Designing a minibinder against a bacterial stress responsive A/B barrel domain

The target was a stress responsive A/B barrel domain from bacteria.

Target sequence: MKAPPKIMIYHLVWFKLNEEISRDEIAELEANLKEMTPQIPQIIELEAGEDFSGRSRGFSFGLSVKFASREDSQIYDKHEAHQAFIAKSRKFWTDVMALDFEV

Starting binder sequence: GSDDEDDELLLRLIAELFEEDDEVKRAVDTVARTKGYTEDEIKRALLIIFKVSGNADLYREVSSSPEGYEKFKREVLQSLEDILAI

Co-folded model of the target and the binder:
Amino acid sequence: MKAPPKIMIYHLVWFKLNEEISRDEIAELEANLKEMTPQIPQIIELEAGEDFSGRSRGFSFGLSVKFASREDSQIYDKHEAHQAFIAKSRKFWTDVMALDFEV
Amino acid sequence: GSDDEDDELLLRLIAELFEEDDEVKRAVDTVARTKGYTEDEIKRALLIIFKVSGNADLYREVSSSPEGYEKFKREVLQSLEDILAI
Repeated sequence: MKAPPKIMIYHLVWFKLNEEISRDEIAELEANLKEMTPQIPQIIELEAGEDFSGRSRGFSFGLSVKFASREDSQIYDKHEAHQAFIAKSRKFWTDVMALDFEV
Repeated sequence: GSDDEDDELLLRLIAELFEEDDEVKRAVDTVARTKGYTEDEIKRALLIIFKVSGNADLYREVSSSPEGYEKFKREVLQSLEDILAI
């Protein structure tokens, strides 16, 4: 017996960090993501880190979030913990790009 | 006033900006269309962002000068862009 196929949503975010951002500030950004993650059960997986390739055109910090469905990604979008993360962390970046896709 | 009264005043000023400012209205429409928010959900998100970011008191500047209004409007627009992108 086969399990039904699972639809997956990938939410990818690229942050252009402040030019003079410190290592402590990057650590705080990472800590804010870790604080948010357990508050949102719909997050299947969240990973984040700095670009090591030099090909990001200045968007040097990446975030990947996986959801089971579009509905779950919308719950994440509207979640108070997500909004708190934005509020605490937006001081660390000057620009953001995002891409969502279904698999 | 109490924290509840301050929150209510902030929400009323956000709602007024949604109704009266064409640039904000367009940004709200973009978030609603792209992310599937209702306007009430957007207002609630803005309230949380203002309170957590330490900007809850900006509403006091709205009545004191045109510069205060513009600062409040800029913070709303920036928050809408963050909601849209993240």

All structures and binding outcomes described here were predicted by computation, and none was measured.

Trial 1. K35Q changed Lys35 in binder helix 2, which lay against target Asp77 and formed a salt bridge with it. The mutation was predicted to diminish binding, so the starting design remained the parent sequence. Gln35 could not be placed reliably, but a neutral amide cannot form a salt bridge, and losing that attraction was the likely cost.

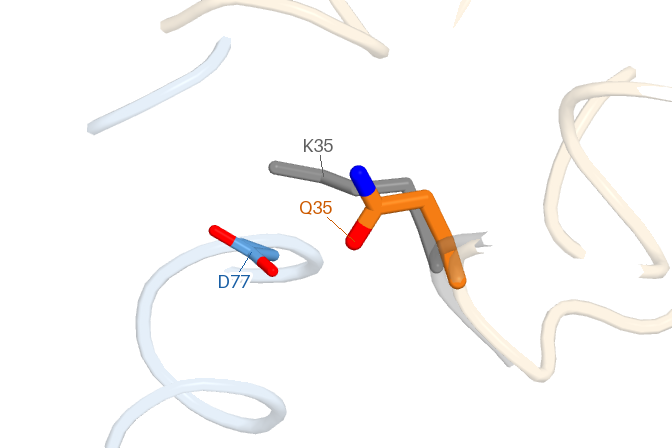
K35Q beside target Asp77, with the old side chain in gray, the new one in orange and the target in blue. Dashes in these pictures mark polar contacts in a single prediction; the text follows the consensus of the predictions, so the two can differ.

Trial 2. D82F replaced Asp82 in binder helix 5, which touched target Ile86 and paired with the charge of target Arg90. The variant was expected to be a stronger binder and became the parent sequence. Phe82 gave up the salt bridge but kept both neighbours and reached target Trp93. Elsewhere, binder Tyr37 gained a hydrogen bond to target Gln83, binder Ile48 met target Ala84, and binder Ala85 drew back from target Val96. The gain may have come from the ring, these wider shifts, or both.

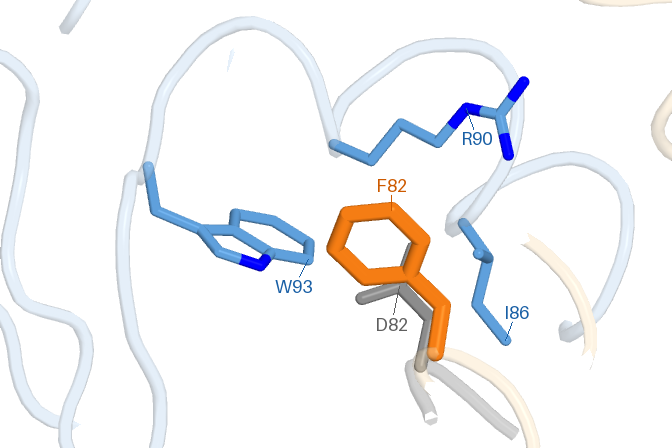
D82F with target Ile86, Arg90 and Trp93.

Trial 3. A85L enlarged Ala85 in binder helix 5, which only grazed target Val96 and Ala98. Predicted binding was essentially unchanged, and the mutation was not kept. Binder Leu85 and Phe82 both settled against target Val96, and binder Gln78 gained a hydrogen bond to target Arg90. However, binder Glu81 approached the similarly charged target Asp95, and the contacts just gained with target Gln83 and Ala84 disappeared, so the effects may have cancelled.

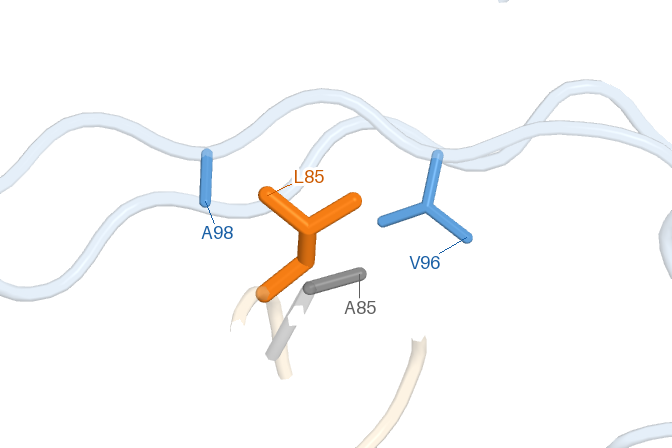
A85L with target Val96 and Ala98.

Trial 4. Y37F removed the hydroxyl from Tyr37, a binder loop residue that rested on target Asp77 and Lys78 and hydrogen-bonded to target Gln83 and the Asp77 backbone. This was predicted to boost binding and was carried forward. Phe37 lost both hydrogen bonds but still lay against Asp77 and Lys78. The ring seemed to be the useful part, perhaps because the hydroxyl's bonds did not repay the cost of taking it out of water.

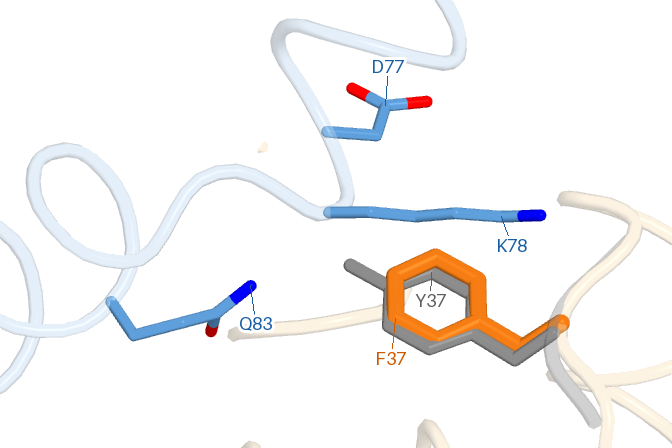
Y37F with target Asp77, Lys78 and Gln83.

Trial 5. E75R reversed the charge of Glu75 in binder helix 5, a salt-bridge partner of target Arg90. A weaker binder was expected, and the parent sequence stood. Arg75 put a positive charge close to Arg90, probably turning an attraction into a repulsion.

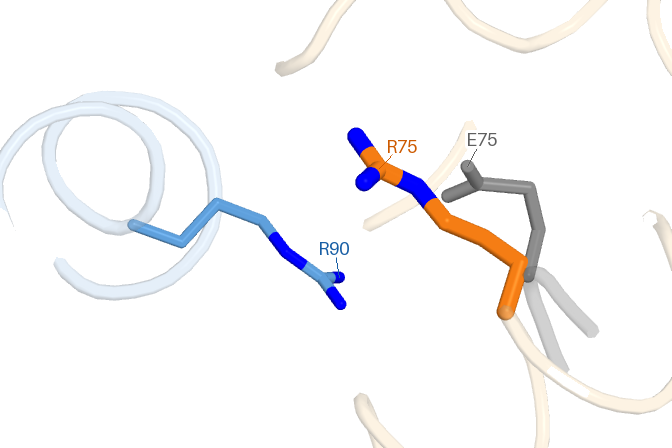
E75R with target Arg90.

Trial 6. F82D restored aspartate in place of binder Phe82, which at this stage touched target Arg90, Trp93 and Val96. Binding was predicted to stay about the same, and Phe82 was retained. Asp82 recovered the salt bridge with Arg90 and touched target Ile86, while the binder's own Ile86 gained a backbone hydrogen bond to target Tyr76. In this background, polar contacts apparently made up for the ring, so the advantage seen in trial 2 seemed to depend on context.

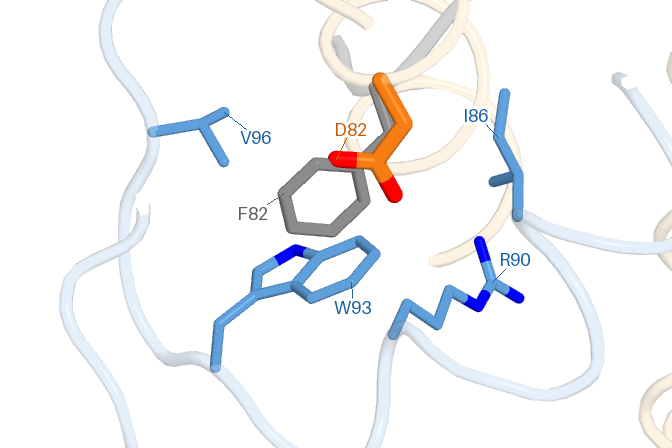
F82D with target Ile86, Arg90, Trp93 and Val96.

Trial 7. A85L was tried again, now alongside binder Phe37, with binder Ala85 still barely reaching target Val96 and Ala98. The mutation was predicted to boost binding and joined the parent sequence. Leu85 lay against both target residues, and binder Ile86 gained a backbone hydrogen bond to target Tyr76. Fuller coverage of this nonpolar patch may explain the difference from trial 3, where leucine had engaged only Val96.

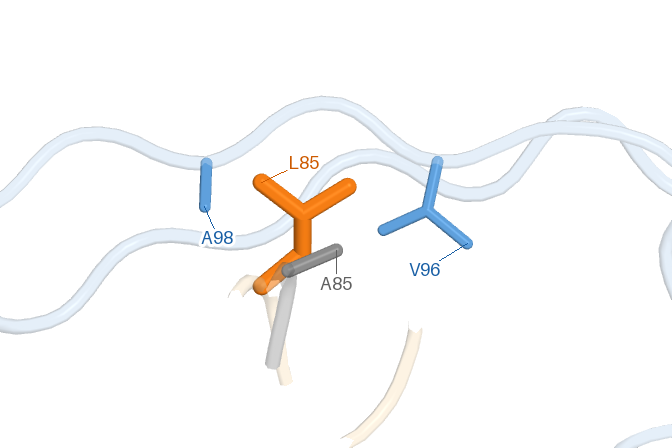
A85L with target Val96 and Ala98.

Trial 8. E41H and I48L were made together in binder helix 3, where Glu41 formed a salt bridge with target Lys78 and Ile48 touched target Glu80 and Gln83. The double mutant was expected to be a much weaker binder and was discarded. His41 touched Lys78 without a salt bridge, and Leu48 kept only Gln83. Farther away, binder Phe82 lost target Ile86, and binder Ile86 lost target Phe85. The missing charge pair was a plausible cause, but neither mutation was tested alone.

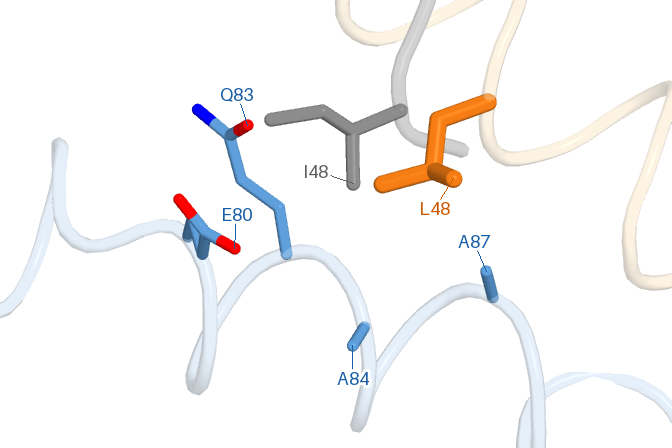
I48L with target Glu80, Gln83, Ala84 and Ala87.

Trial 9. F37Q put a polar side chain in place of binder Phe37, whose ring rested on target Asp77 and Lys78. The change was predicted to diminish binding and was dropped. Gln37 touched only Lys78, binder Gly36 lost its backbone hydrogen bond to that lysine, and binder Val52 left target Ala84. Together with trial 4, this suggested that a flat, nonpolar ring helped seat the loop.

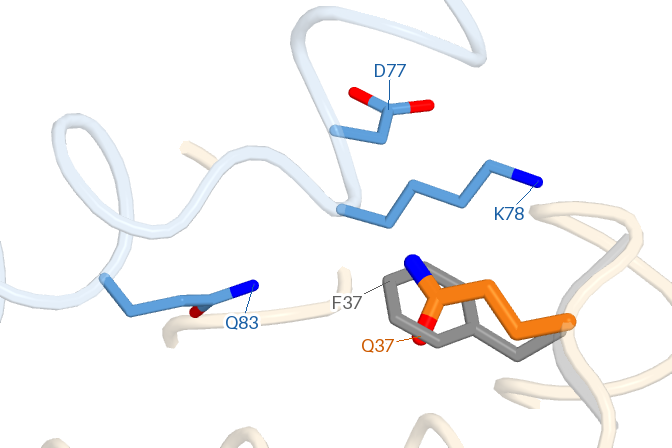
F37Q with target Asp77, Lys78 and Gln83.

Trial 10. I83P changed Ile83 in binder helix 5, which only brushed target Ile86. It was predicted to diminish binding sharply and was not adopted. Pro83 made only glancing contact with target His82 and Ile86. Binder Gln78 lost its hydrogen bond to target Arg90 and binder Leu85 left target Ala98, although binder Glu81 also moved clear of target Asp95. Proline lacks the backbone hydrogen that a helix needs, so it probably distorted the segment carrying the neighbouring contact residues.

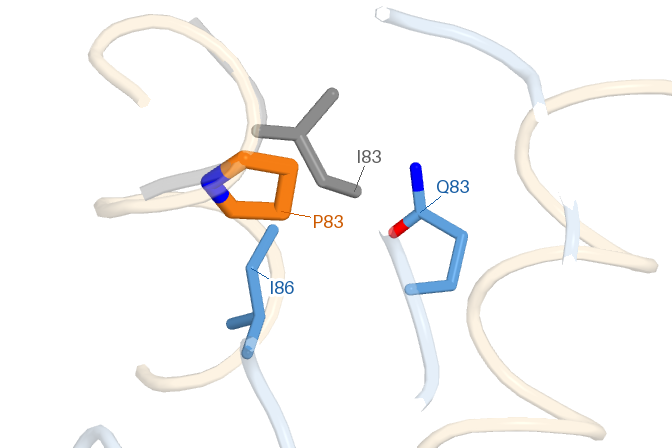
I83P with target Gln83 and Ile86.

Trial 11. I14L altered Ile14 in binder helix 1, which had no lasting contact with the target. No appreciable change in binding was predicted, and the parent sequence was kept. Leu14 also stayed off the interface, which probably explained why this conservative swap mattered little.

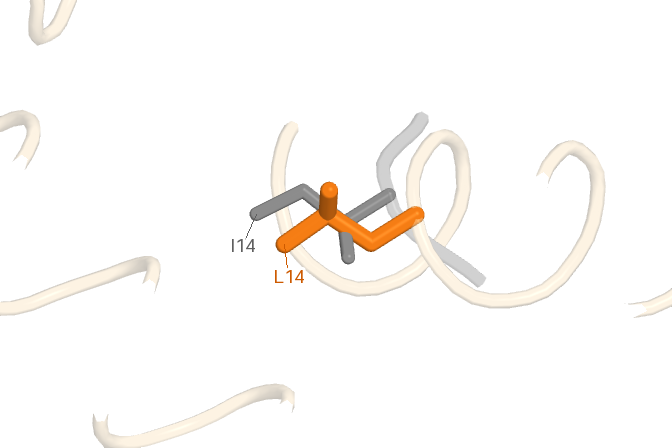
I14L, with no target residue near enough to be drawn.

Trial 12. I86M replaced the binder's C-terminal Ile86, which nestled among target Phe15, Phe85, Ile86, Trp93 and Val96 and made backbone hydrogen bonds to target His11, Tyr76 and His82. The result was expected to be a weaker binder, so isoleucine stayed. Met86 kept the same nonpolar neighbours but lost the bond to Tyr76, and binder Leu85 lost target Ala98. Compact, branched isoleucine may have positioned the chain end better than flexible methionine.

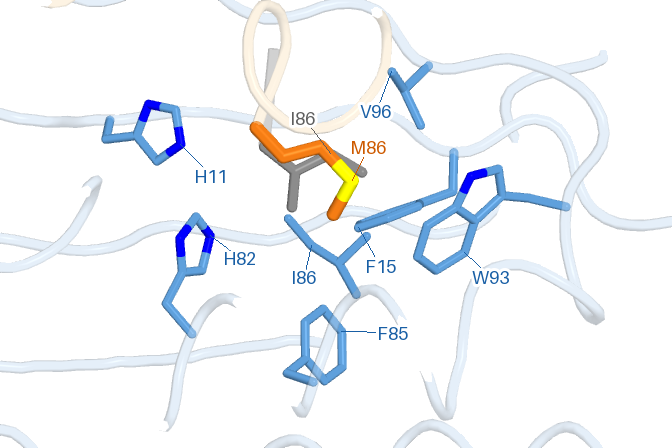
I86M with target His11, Phe15, His82, Phe85, Ile86, Trp93 and Val96.

Trial 13. I48T and I83L were combined. Binder Ile48 touched target Glu80 and Gln83, while binder Ile83 grazed target Ile86. The pair was predicted to boost binding, and both entered the parent sequence. Thr48 kept only Gln83, and Leu83 lightly brushed target Asp77, Gln83 and Ile86. These contacts did not explain the gain, and neither mutation could be credited alone. Contact with Glu80 was lost here too, making it a less likely cause of the drop in trial 8.

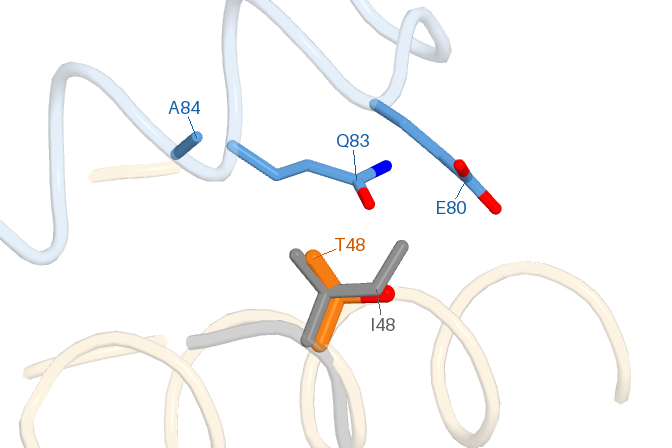
I48T with target Glu80, Gln83 and Ala84.

Trial 14. Q78M replaced Gln78 in binder helix 5, which hydrogen-bonded to target Arg90. Predicted binding held steady, and the mutation was set aside. Met78 scarcely reached Arg90, suggesting that the hydrogen bond had contributed little.

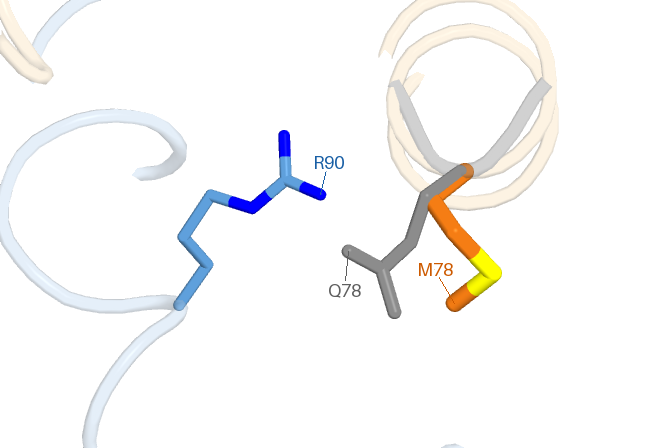
Q78M with target Arg90.

Trial 15. F82E put an acid in place of binder Phe82, which lay against target Ile86, Arg90, Trp93 and Val96. The variant was expected to bind about as well as the parent sequence and was not kept. Glu82 lost Val96 but retained the others, adding a salt bridge to Arg90 and a hydrogen bond to Trp93. As in trial 6, polar interactions seemed able to stand in for the ring.

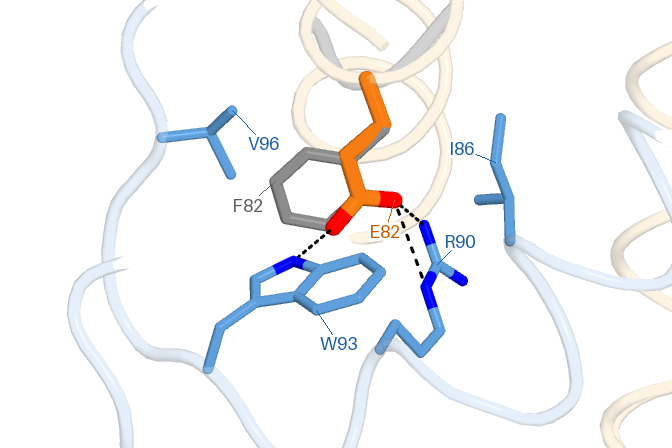
F82E with target Ile86, Arg90, Trp93 and Val96.

Trial 16. T34V changed Thr34 in binder helix 2, which had no consistent partner on the target. The mutation was predicted to be neutral for binding, and threonine stayed. The similarly sized Val34 found no partner either, so the interface was presumably undisturbed.

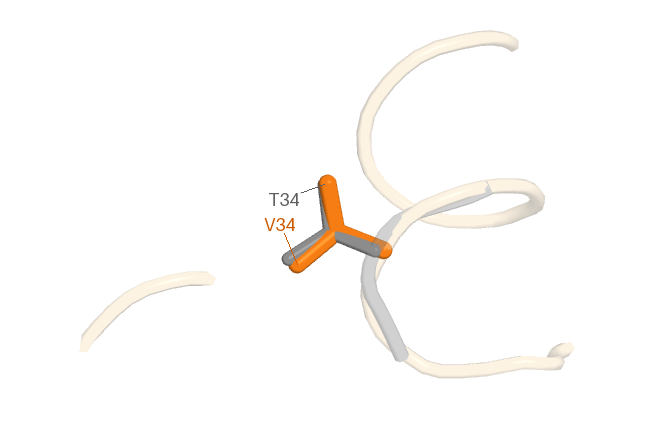
T34V, with no target residue close enough to show.

Trial 17. E5A and R44K changed Glu5 in binder helix 1, which made no stable target contact, and Arg44 in binder helix 3, which skimmed target Gln83. Together they left predicted binding about level, and neither was retained. Ala5 remained off the interface and Lys44 still only skimmed Gln83, consistent with minor roles for both.

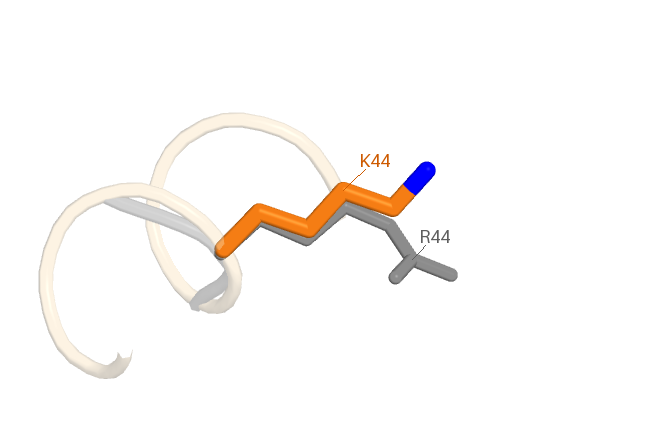
R44K, with no target residue near enough to appear.

Trial 18. L83Y enlarged binder Leu83, which lightly touched target Asp77, Gln83 and Ile86. A far weaker binder was expected, and leucine was kept. Tyr83 pressed against target Gln83 and Ile86 and hydrogen-bonded to Gln83, but binder Ile86 lost contact with target Phe85, as it had in trial 8. The bulky ring may have unseated the binder's C-terminus, costing more than its new contacts supplied.

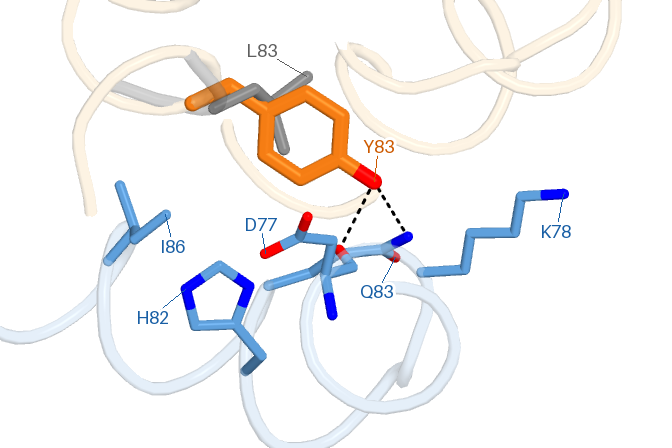
L83Y with target Asp77, Lys78, His82, Gln83 and Ile86.

Trial 19. D57P and E81R changed Asp57 in binder helix 4 and Glu81 in binder helix 5, neither of which touched the target consistently. Binding was predicted to be much the same, and the parent sequence stood. Pro57 stayed off the interface, while Arg81 formed a salt bridge with target Asp95 and a hydrogen bond to the backbone of target Val96. Those bonds may have been worth little, or the proline may have offset them.

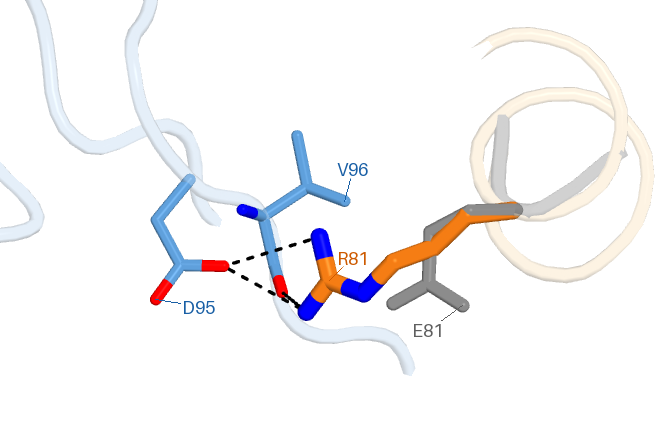
E81R with target Asp95 and Val96.

The best design was the one from trial 13, carrying Y37F, I48T, D82F, I83L and A85L. It was expected to be a much stronger binder than the starting design, and its interface was modelled with confidence.

Final binder sequence: GSDDEDDELLLRLIAELFEEDDEVKRAVDTVARTKGFTEDEIKRALLTIFKVSGNADLYREVSSSPEGYEKFKREVLQSLEFLLLI

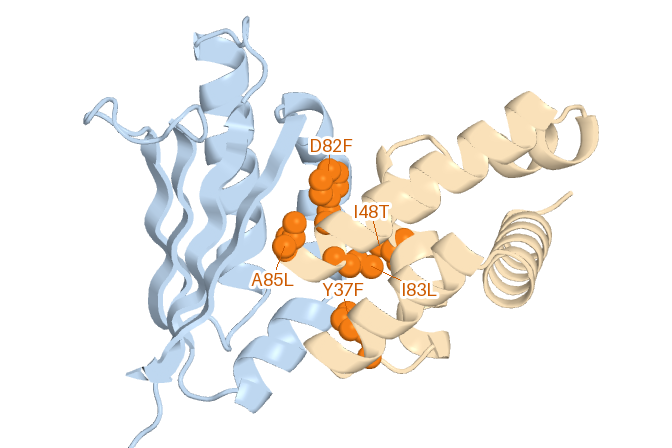
The whole final complex, with the target in pale blue, the binder in pale orange and the side chains that differ from the start as orange spheres.

Against this target, the predictions favored a well-seated nonpolar C-terminus. Binder Ile86 sat among target Phe15, Phe85, Ile86, Trp93 and Val96 with its backbone hydrogen-bonded, and Leu85 covered target Val96 and Ala98 once Phe37 was present. Binder position 82 accepted phenylalanine or, in later backgrounds, an acid paired with target Arg90. Position 83 suited a medium aliphatic side chain, although Leu83 was tested only together with Thr48.

The predictions also favored phenylalanine at binder position 37, against target Asp77 and Lys78, and complementary charges: binder Lys35 for target Asp77, binder Glu75 for target Arg90 and, less certainly, binder Glu41 for target Lys78. Binder Ala45, Ile49, Val52 and Ser53 lined the target helix around Gln83 and Ala87, and binder Ser79 bonded to target Arg90, but none of these was varied. The predictions argued against neutralizing binder position 35 or reversing the charge at 75, and against glutamine at 37, methionine at 86, proline or tyrosine at 83, and His41 combined with Leu48.